# Designing an antibody Fv against a Terrabacteria group RNA-binding protein

Target sequence: MINFKLETEYIELNKLLKVTQICSSGGIANHLITDKLVRVDGEIETRKRCKIRSGQRVTYKNKSILVE

Starting heavy (HC) and light (LC) chains, each numbered sequentially: VH: QVQLVQSGAEVKKPGASVKVSCKASGYTSDNVHDHWVRQAPGQGLEWMGTIGQLTGYTNYAQKFQGRVSMTRDTSTSTVYMELSSLRYEDTAVYYCARGEVTYKYGPYAGPFNRLDYWGQGTLVTVSS VL: QSVLTQPASVSGSPGQSITISCTGTSSDVGYSNFVSWYQQHPGKAPKLMIYEVSKRPSGVSSRFSGSKSGNTASLTISGLQAEDEADYYCFSPGVNGGYVFGGGTKLTVL

Backbone model:
Amino acid sequence: MINFKLETEYIELNKLLKVTQICSSGGIANHLITDKLVRVDGEIETRKRCKIRSGQRVTYKNKSILVE
Amino acid sequence: QVQLVQSGAEVKKPGASVKVSCKASGYTSDNVHDHWVRQAPGQGLEWMGTIGQLTGYTNYAQKFQGRVSMTRDTSTSTVYMELSSLRYEDTAVYYCARGEVTYKYGPYAGPFNRLDYWGQGTLVTVSS
Amino acid sequence: QSVLTQPASVSGSPGQSITISCTGTSSDVGYSNFVSWYQQHPGKAPKLMIYEVSKRPSGVSSRFSGSKSGNTASLTISGLQAEDEADYYCFSPGVNGGYVFGGGTKLTVL
């Protein structure tokens, strides 16, 4: 579980995956999202720039991010 | 009780490579980075680089770019640091250290580390 | 690669307070609140004393405190004791996701 501190209104999903180092680049993050491999609050999310806010949970395989 | 146990002392010739291991035992979370820090005789601490346990992320100090490689074996809870093209000035005690990562995004962003647990150190001597 | 500036040595008598400074730039010490401090006794691995500028890990005496103003972090040890005699290093995030130690300060207890 990655506890992620968000001090802005939101972070875009592709940037969240890059900043947490789950992905080495935004291009890889975009690919994972469009391939339906990423869930937001349990539901598959395909929008690369989906706005993620405090209280949300993002998952990819065995990795989980709690946005605080 | 987290313990980091490092491989034993090494003597190397200039131009050779050395690979130091660091095995973790006890509880550790997935959300940790392992760091390598060296200390030449009578000198201060010098940060060499980081490897993330969950992601495999690596980040090396510019001074060591091209000469250092950090890897992990998650099945054995072991991290490795390999330093190539050794010089006399690489003679030092090499420490591994582990700590929880704070991920933050806002006025400043990053993973931020502290070094909670330290290995006992591995002396690497470079001599001809 | 840069080194954060610490005094080479400081000294104090038992029971006194001493302060060790750690000066960097706006790109490291001044950039974030993630400065930490490490104590190292001769022949031993370093030990975390302070993290996030001023927080103490469990088991570290409340005699150790930290602060930061601008590009300078400070470690203060009150009620100085003989066992506090050691080397002290500050540690900060730097550029490109990297980290930098201070040059170290030898504390002598007289």

All structures and binding outcomes here are computed, not measured.

## CDR-H3 and CDR-H2

Q: HC P107 rests against target E7. What does P107→E do?

A: Predicted binding is much weaker than for the starting design, our first reference. No reliable pose emerges. The new glutamate may repel E7, and the loop may need proline's rigidity.

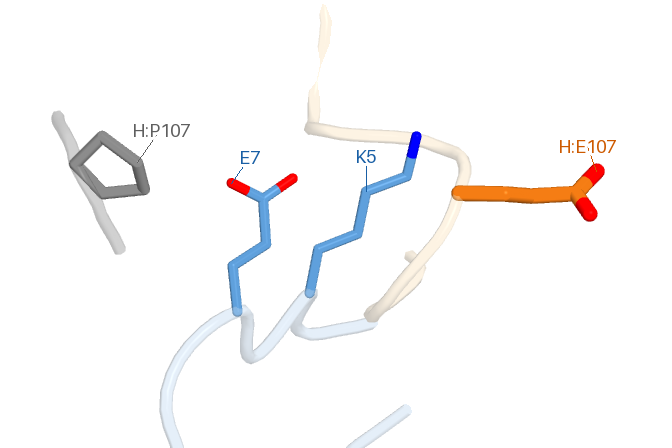
HC P107→E near target K5 and E7, overlaid on the reference pose, with the old side chain gray, the new one orange and target residues blue. In every panel, a dashed line is a polar contact in that particular model; the text goes by what most predictions agree on, which may be fewer bonds.

Q: HC Y105 lies against target F4, L6, I11 and K15, hydrogen-bonds to K15, and pairs its backbone with those of K5 and E7. What about Y105→F?

A: Predicted binding is essentially unchanged, so the reference stays. Phenylalanine keeps the packing and backbone bonds, adds target T8 and loses the K15 hydrogen bond. The hydroxyl appears dispensable.

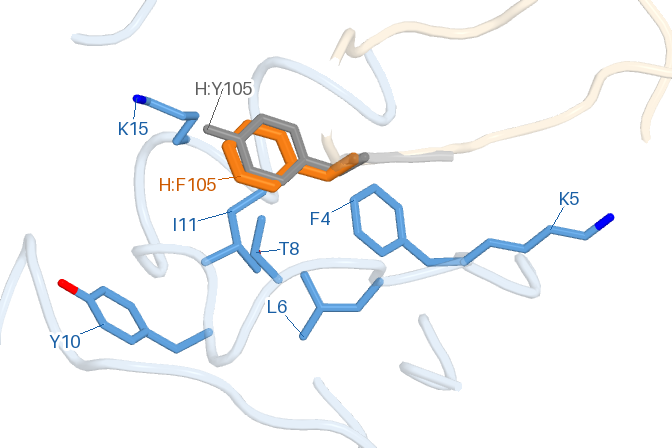
HC Y105→F among target F4, L6, T8, I11 and K15.

Q: HC L54 contacts target I2 and K63, while HC Y57 contacts Q21. How does L54→M with Y57→L fare?

A: It comes out behind in the prediction, with an uncertain pose. Both new side chains are hydrophobic, so shape may matter, but either replacement could be responsible.

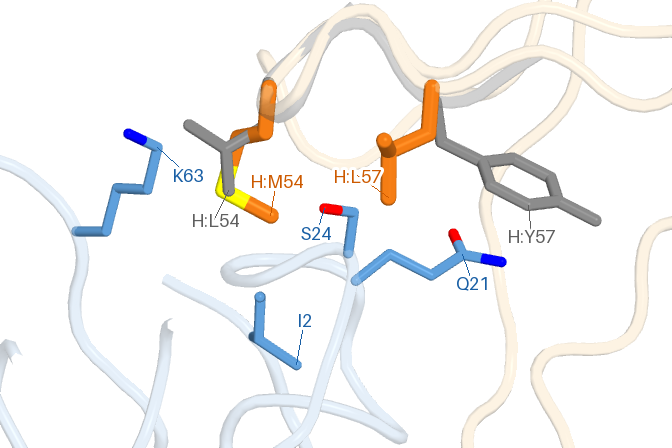
HC L54→M and Y57→L with target I2, Q21, S24 and K63, overlaid on the reference pose.

Q: Next to the ring of HC Y105, G106 grazes target E7 and T8. What follows from Y105→N with G106→K?

A: This variant is expected to be a far weaker binder and has no dependable pose. Asparagine probably covers the hydrophobic patch poorly, and lysine may crowd the loop.

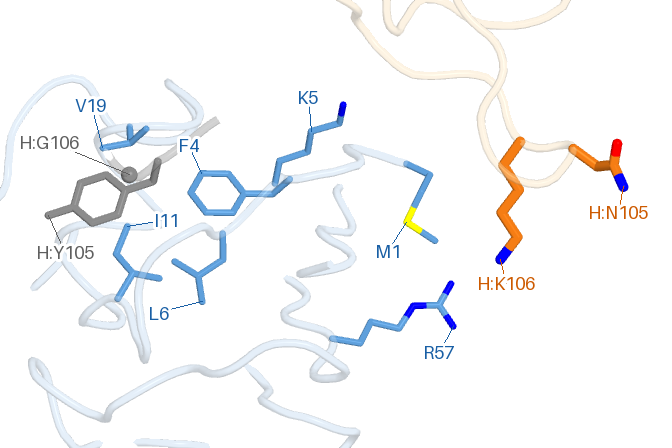
HC Y105→N and G106→K near target F4, L6 and I11, overlaid on the reference pose.

Q: At the same HC positions, what about Y105→F with G106→D?

A: The pair is predicted to diminish binding sharply, leaving the placement unresolved. Since phenylalanine alone is tolerated, suspicion falls on the aspartate.

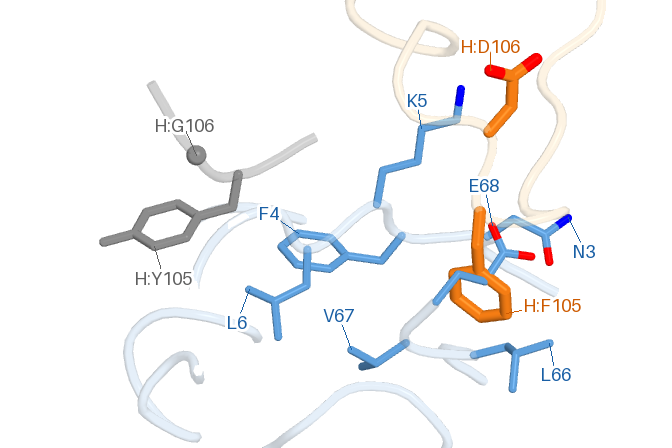
HC Y105→F and G106→D near target F4, K5 and L6, overlaid on the reference pose.

Q: HC K104 lies along target K5 and E7 and forms a salt bridge with E7. What happens when K104→Y joins HC L54→N, beside target I2 and K63?

A: The variant is predicted to bind much worse, and no trustworthy pose is found. Tyrosine cannot make the salt bridge and asparagine offers I2 little hydrophobic surface; either could matter.

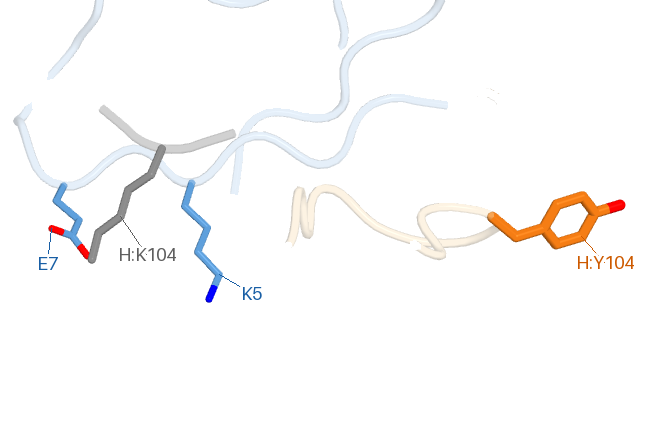
HC K104→Y near target K5 and E7, overlaid on the reference pose.

Q: What does HC G106→D do alone, at the glycine that brushes target E7 and T8?

A: Predicted binding is far weaker, again without a clear pose, so this replacement could account for the loss with Y105→F. Charge repulsion from E7 is possible, but the lysine variant also suffers, so the loop may need glycine's small size or backbone freedom.

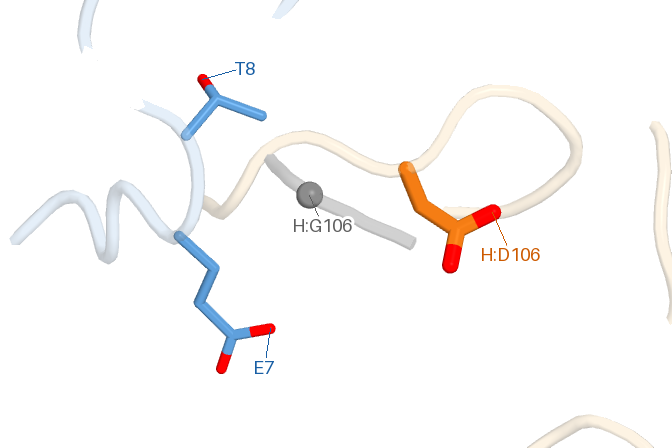
HC G106→D near target E7 and T8, overlaid on the reference pose.

Q: HC Y105 covers target F4, L6 and I11, and HC P111 lightly touches V19 and Q21. How do Y105→V and P111→Q fare together?

A: They come out far behind in the prediction, with no settled pose. Valine may be too short for the patch, and losing proline may loosen the loop.

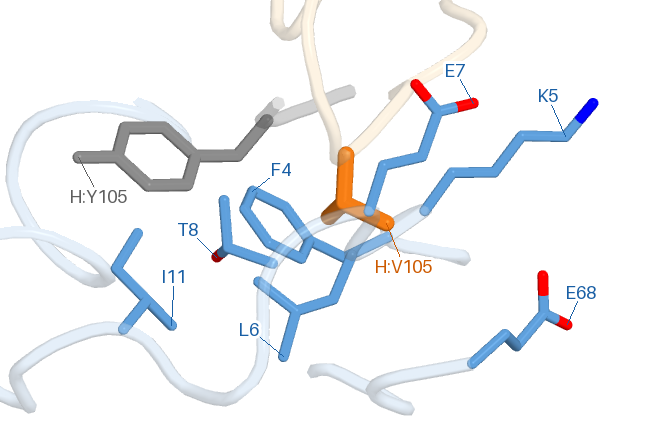
HC Y105→V near target F4, L6 and I11, overlaid on the reference pose.

## CDR-H2 and its surroundings

Q: HC G52 makes no lasting contact with the target. What does G52→N do?

A: Predicted binding is stronger, and this variant becomes the reference. N52 hydrogen-bonds to target Q21. HC T55 gains a hydrogen bond to the Q21 backbone and contact with K63, while HC Y57 reaches S24. An amide suits glutamine as a partner and may help seat the whole loop.

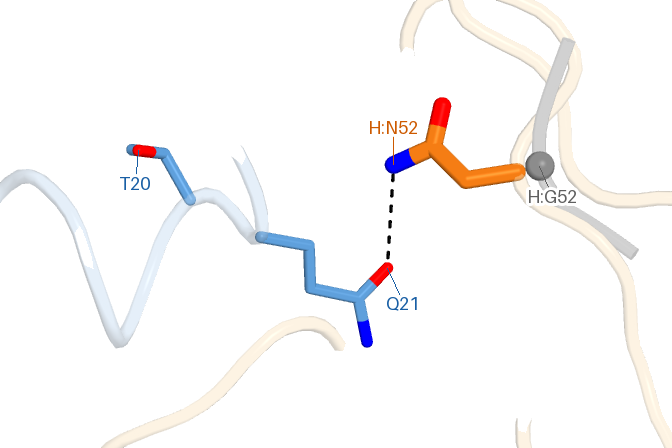
HC G52→N beside target T20 and Q21.

Q: Neither HC T58 nor HC Y108, over in CDR-H3, touches the target consistently. What about T58→K with Y108→N?

A: The pair is predicted to boost binding, and both enter the reference. Neither new residue makes steady contact, although HC T102 now meets target K5. The effect may be indirect, and the credit cannot be divided.

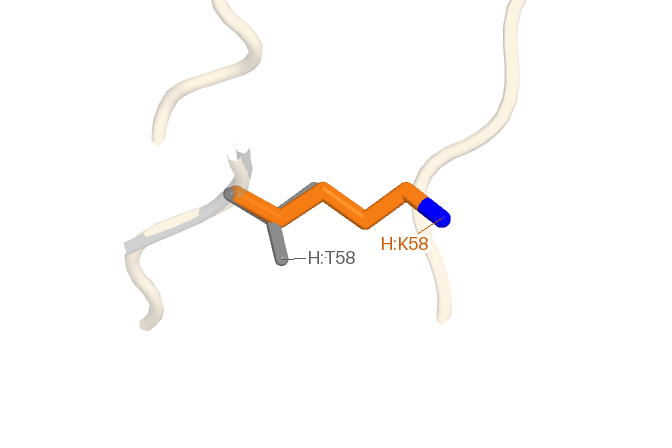
HC T58→K, with no target residue close enough to draw.

## The patch around target F4, L6 and I11

Q: In this reference, HC Y105 contacts target F4, L6 and I11 and keeps its backbone bonds to K5 and E7. What does Y105→R do?

A: The variant is expected to be a much weaker binder, with no reliable pose. Arginine is large, but its charge probably suits this hydrophobic surface poorly, especially near target K15.

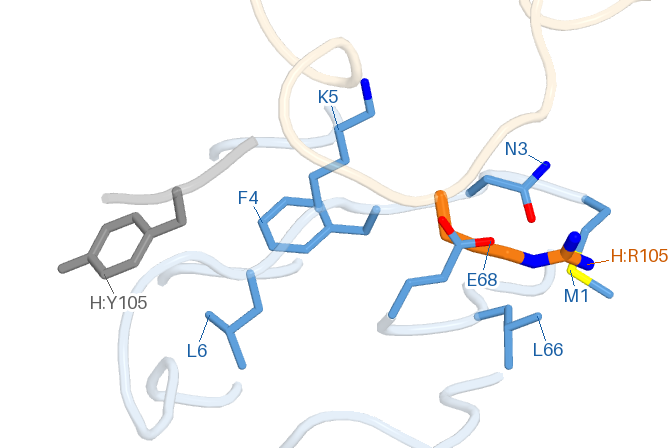
HC Y105→R near target F4, K5 and L6, overlaid on the reference pose.

Q: HC Y57 now rests on target Q21 and S24. What happens with Y57→S plus Y105→P at the hydrophobic patch?

A: Predicted binding is far weaker and the pose is uncertain. Both aromatic rings are gone, and proline lacks the backbone NH that pairing with the target likely requires.

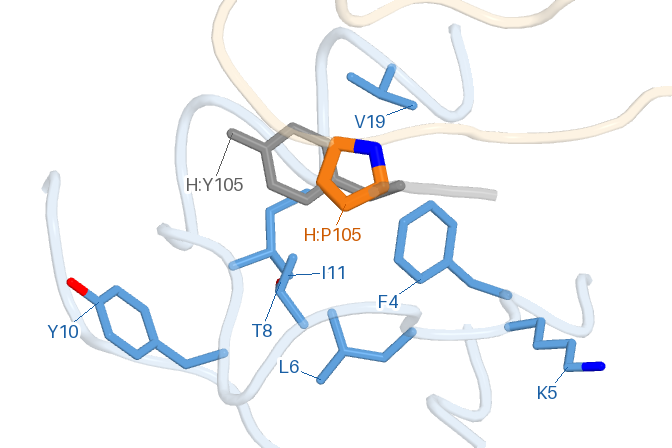
HC Y105→P with target F4, K5, L6 and I11.

Q: HC V101 has no steady target contact. How does V101→T fare with Y105→W, replacing the ring on target F4, L6 and I11?

A: This variant comes out ahead in the prediction and becomes the reference. W105 keeps the packing and backbone bonds and extends to target T8, K15 and V19, while T101 still makes no steady contact. The broader ring is the likelier cause, though neither replacement is tested alone.

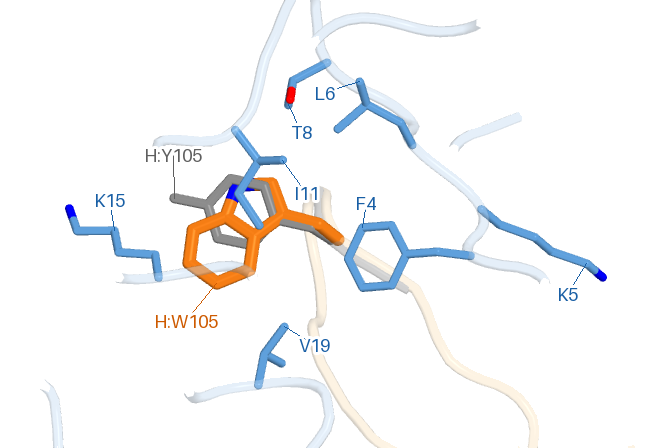
HC Y105→W among target F4, L6, T8, I11, K15 and V19.

## Around target Q21

Q: HC T55 hydrogen-bonds to the target Q21 backbone and contacts Q21, I22 and K63, while HC P107 now just skims E7. What about T55→I with P107→L?

A: They are predicted to diminish binding greatly, and no clear pose results. Isoleucine has no hydroxyl to offer Q21. Both variants lacking P107 suffer, which suggests the proline shapes its loop.

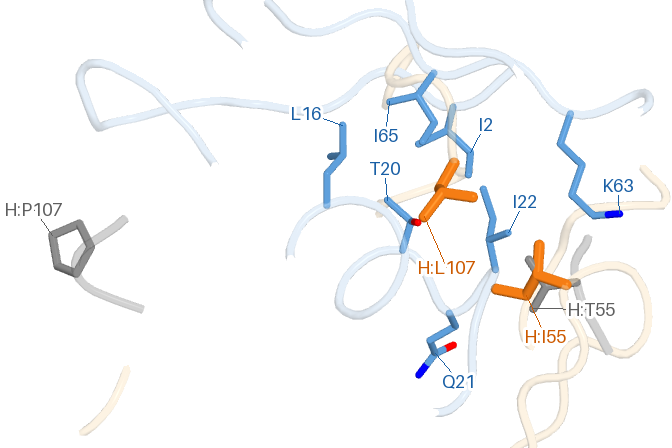
HC T55→I and P107→L, with target Q21, I22 and K63, overlaid on the reference pose.

Q: HC H33, in CDR-H1, hydrogen-bonds to target Q21. What does H33→R do?

A: It is predicted to bind far worse, without a dependable pose. Arginine can donate hydrogen bonds, but may be too long for a site shared with HC N52.

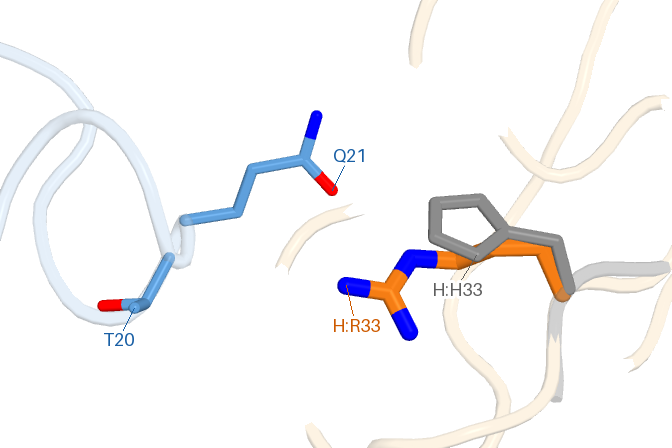
HC H33→R near target T20 and Q21, overlaid on the reference pose.

Q: HC Y57 lies on target Q21 and S24, and HC A109 grazes V19. What follows from Y57→H with A109→L?

A: Predicted binding is much weaker, so the reference stands. H57 keeps both contacts, L109 has no steady partner, and HC L54 regains target K63. These small shifts do not explain the loss.

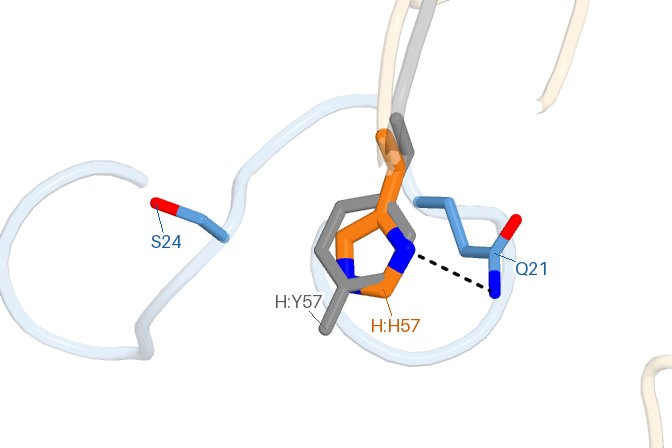
HC Y57→H beside target Q21 and S24.

## What the target wants from a binder

The best design carries HC G52→N, T58→K, V101→T, Y105→W and Y108→N, with the LC unchanged. Its modelled interface is confident, and its predicted binding is much stronger than at the start.

Final sequence: VH: QVQLVQSGAEVKKPGASVKVSCKASGYTSDNVHDHWVRQAPGQGLEWMGTINQLTGYKNYAQKFQGRVSMTRDTSTSTVYMELSSLRYEDTAVYYCARGETTYKWGPNAGPFNRLDYWGQGTLVTVSS VL: QSVLTQPASVSGSPGQSITISCTGTSSDVGYSNFVSWYQQHPGKAPKLMIYEVSKRPSGVSSRFSGSKSGNTASLTISGLQAEDEADYYCFSPGVNGGYVFGGGTKLTVL

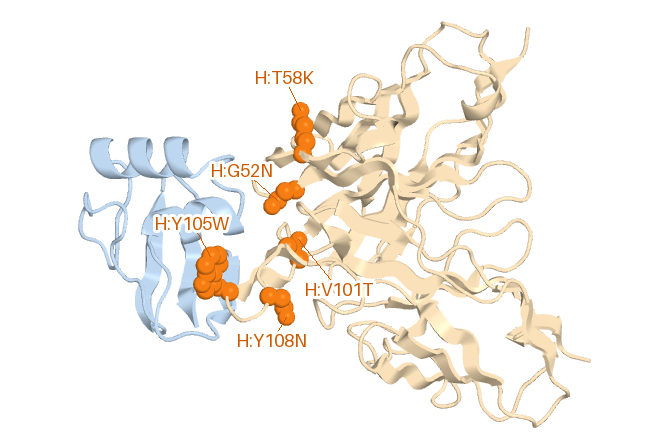
The final complex, with the target pale blue, the binder pale orange and the changed side chains as orange spheres.

The predictions favor an interface carried by the HC at two sites. At the first, HC Y103 and W105 pair with the target backbone at K5 and E7. Y103 covers target I2, F4 and T20, and HC K104 supplies a positive charge for E7. Position 105 favors an aromatic ring over target F4, L6 and I11, with tryptophan in the best design.

At the second, target Q21 favors compact hydrogen-bonding partners at HC H33, N52 and T55. HC Y57 and P111 pack against it, and HC L54 covers nearby target I2.

The predictions argue against small or charged residues at HC 105, acidic residues at 106 or 107 near target E7, and arginine at 33. They also favor keeping HC G106, P107, L54 and Y57, although the evidence for the last two comes only from paired replacements.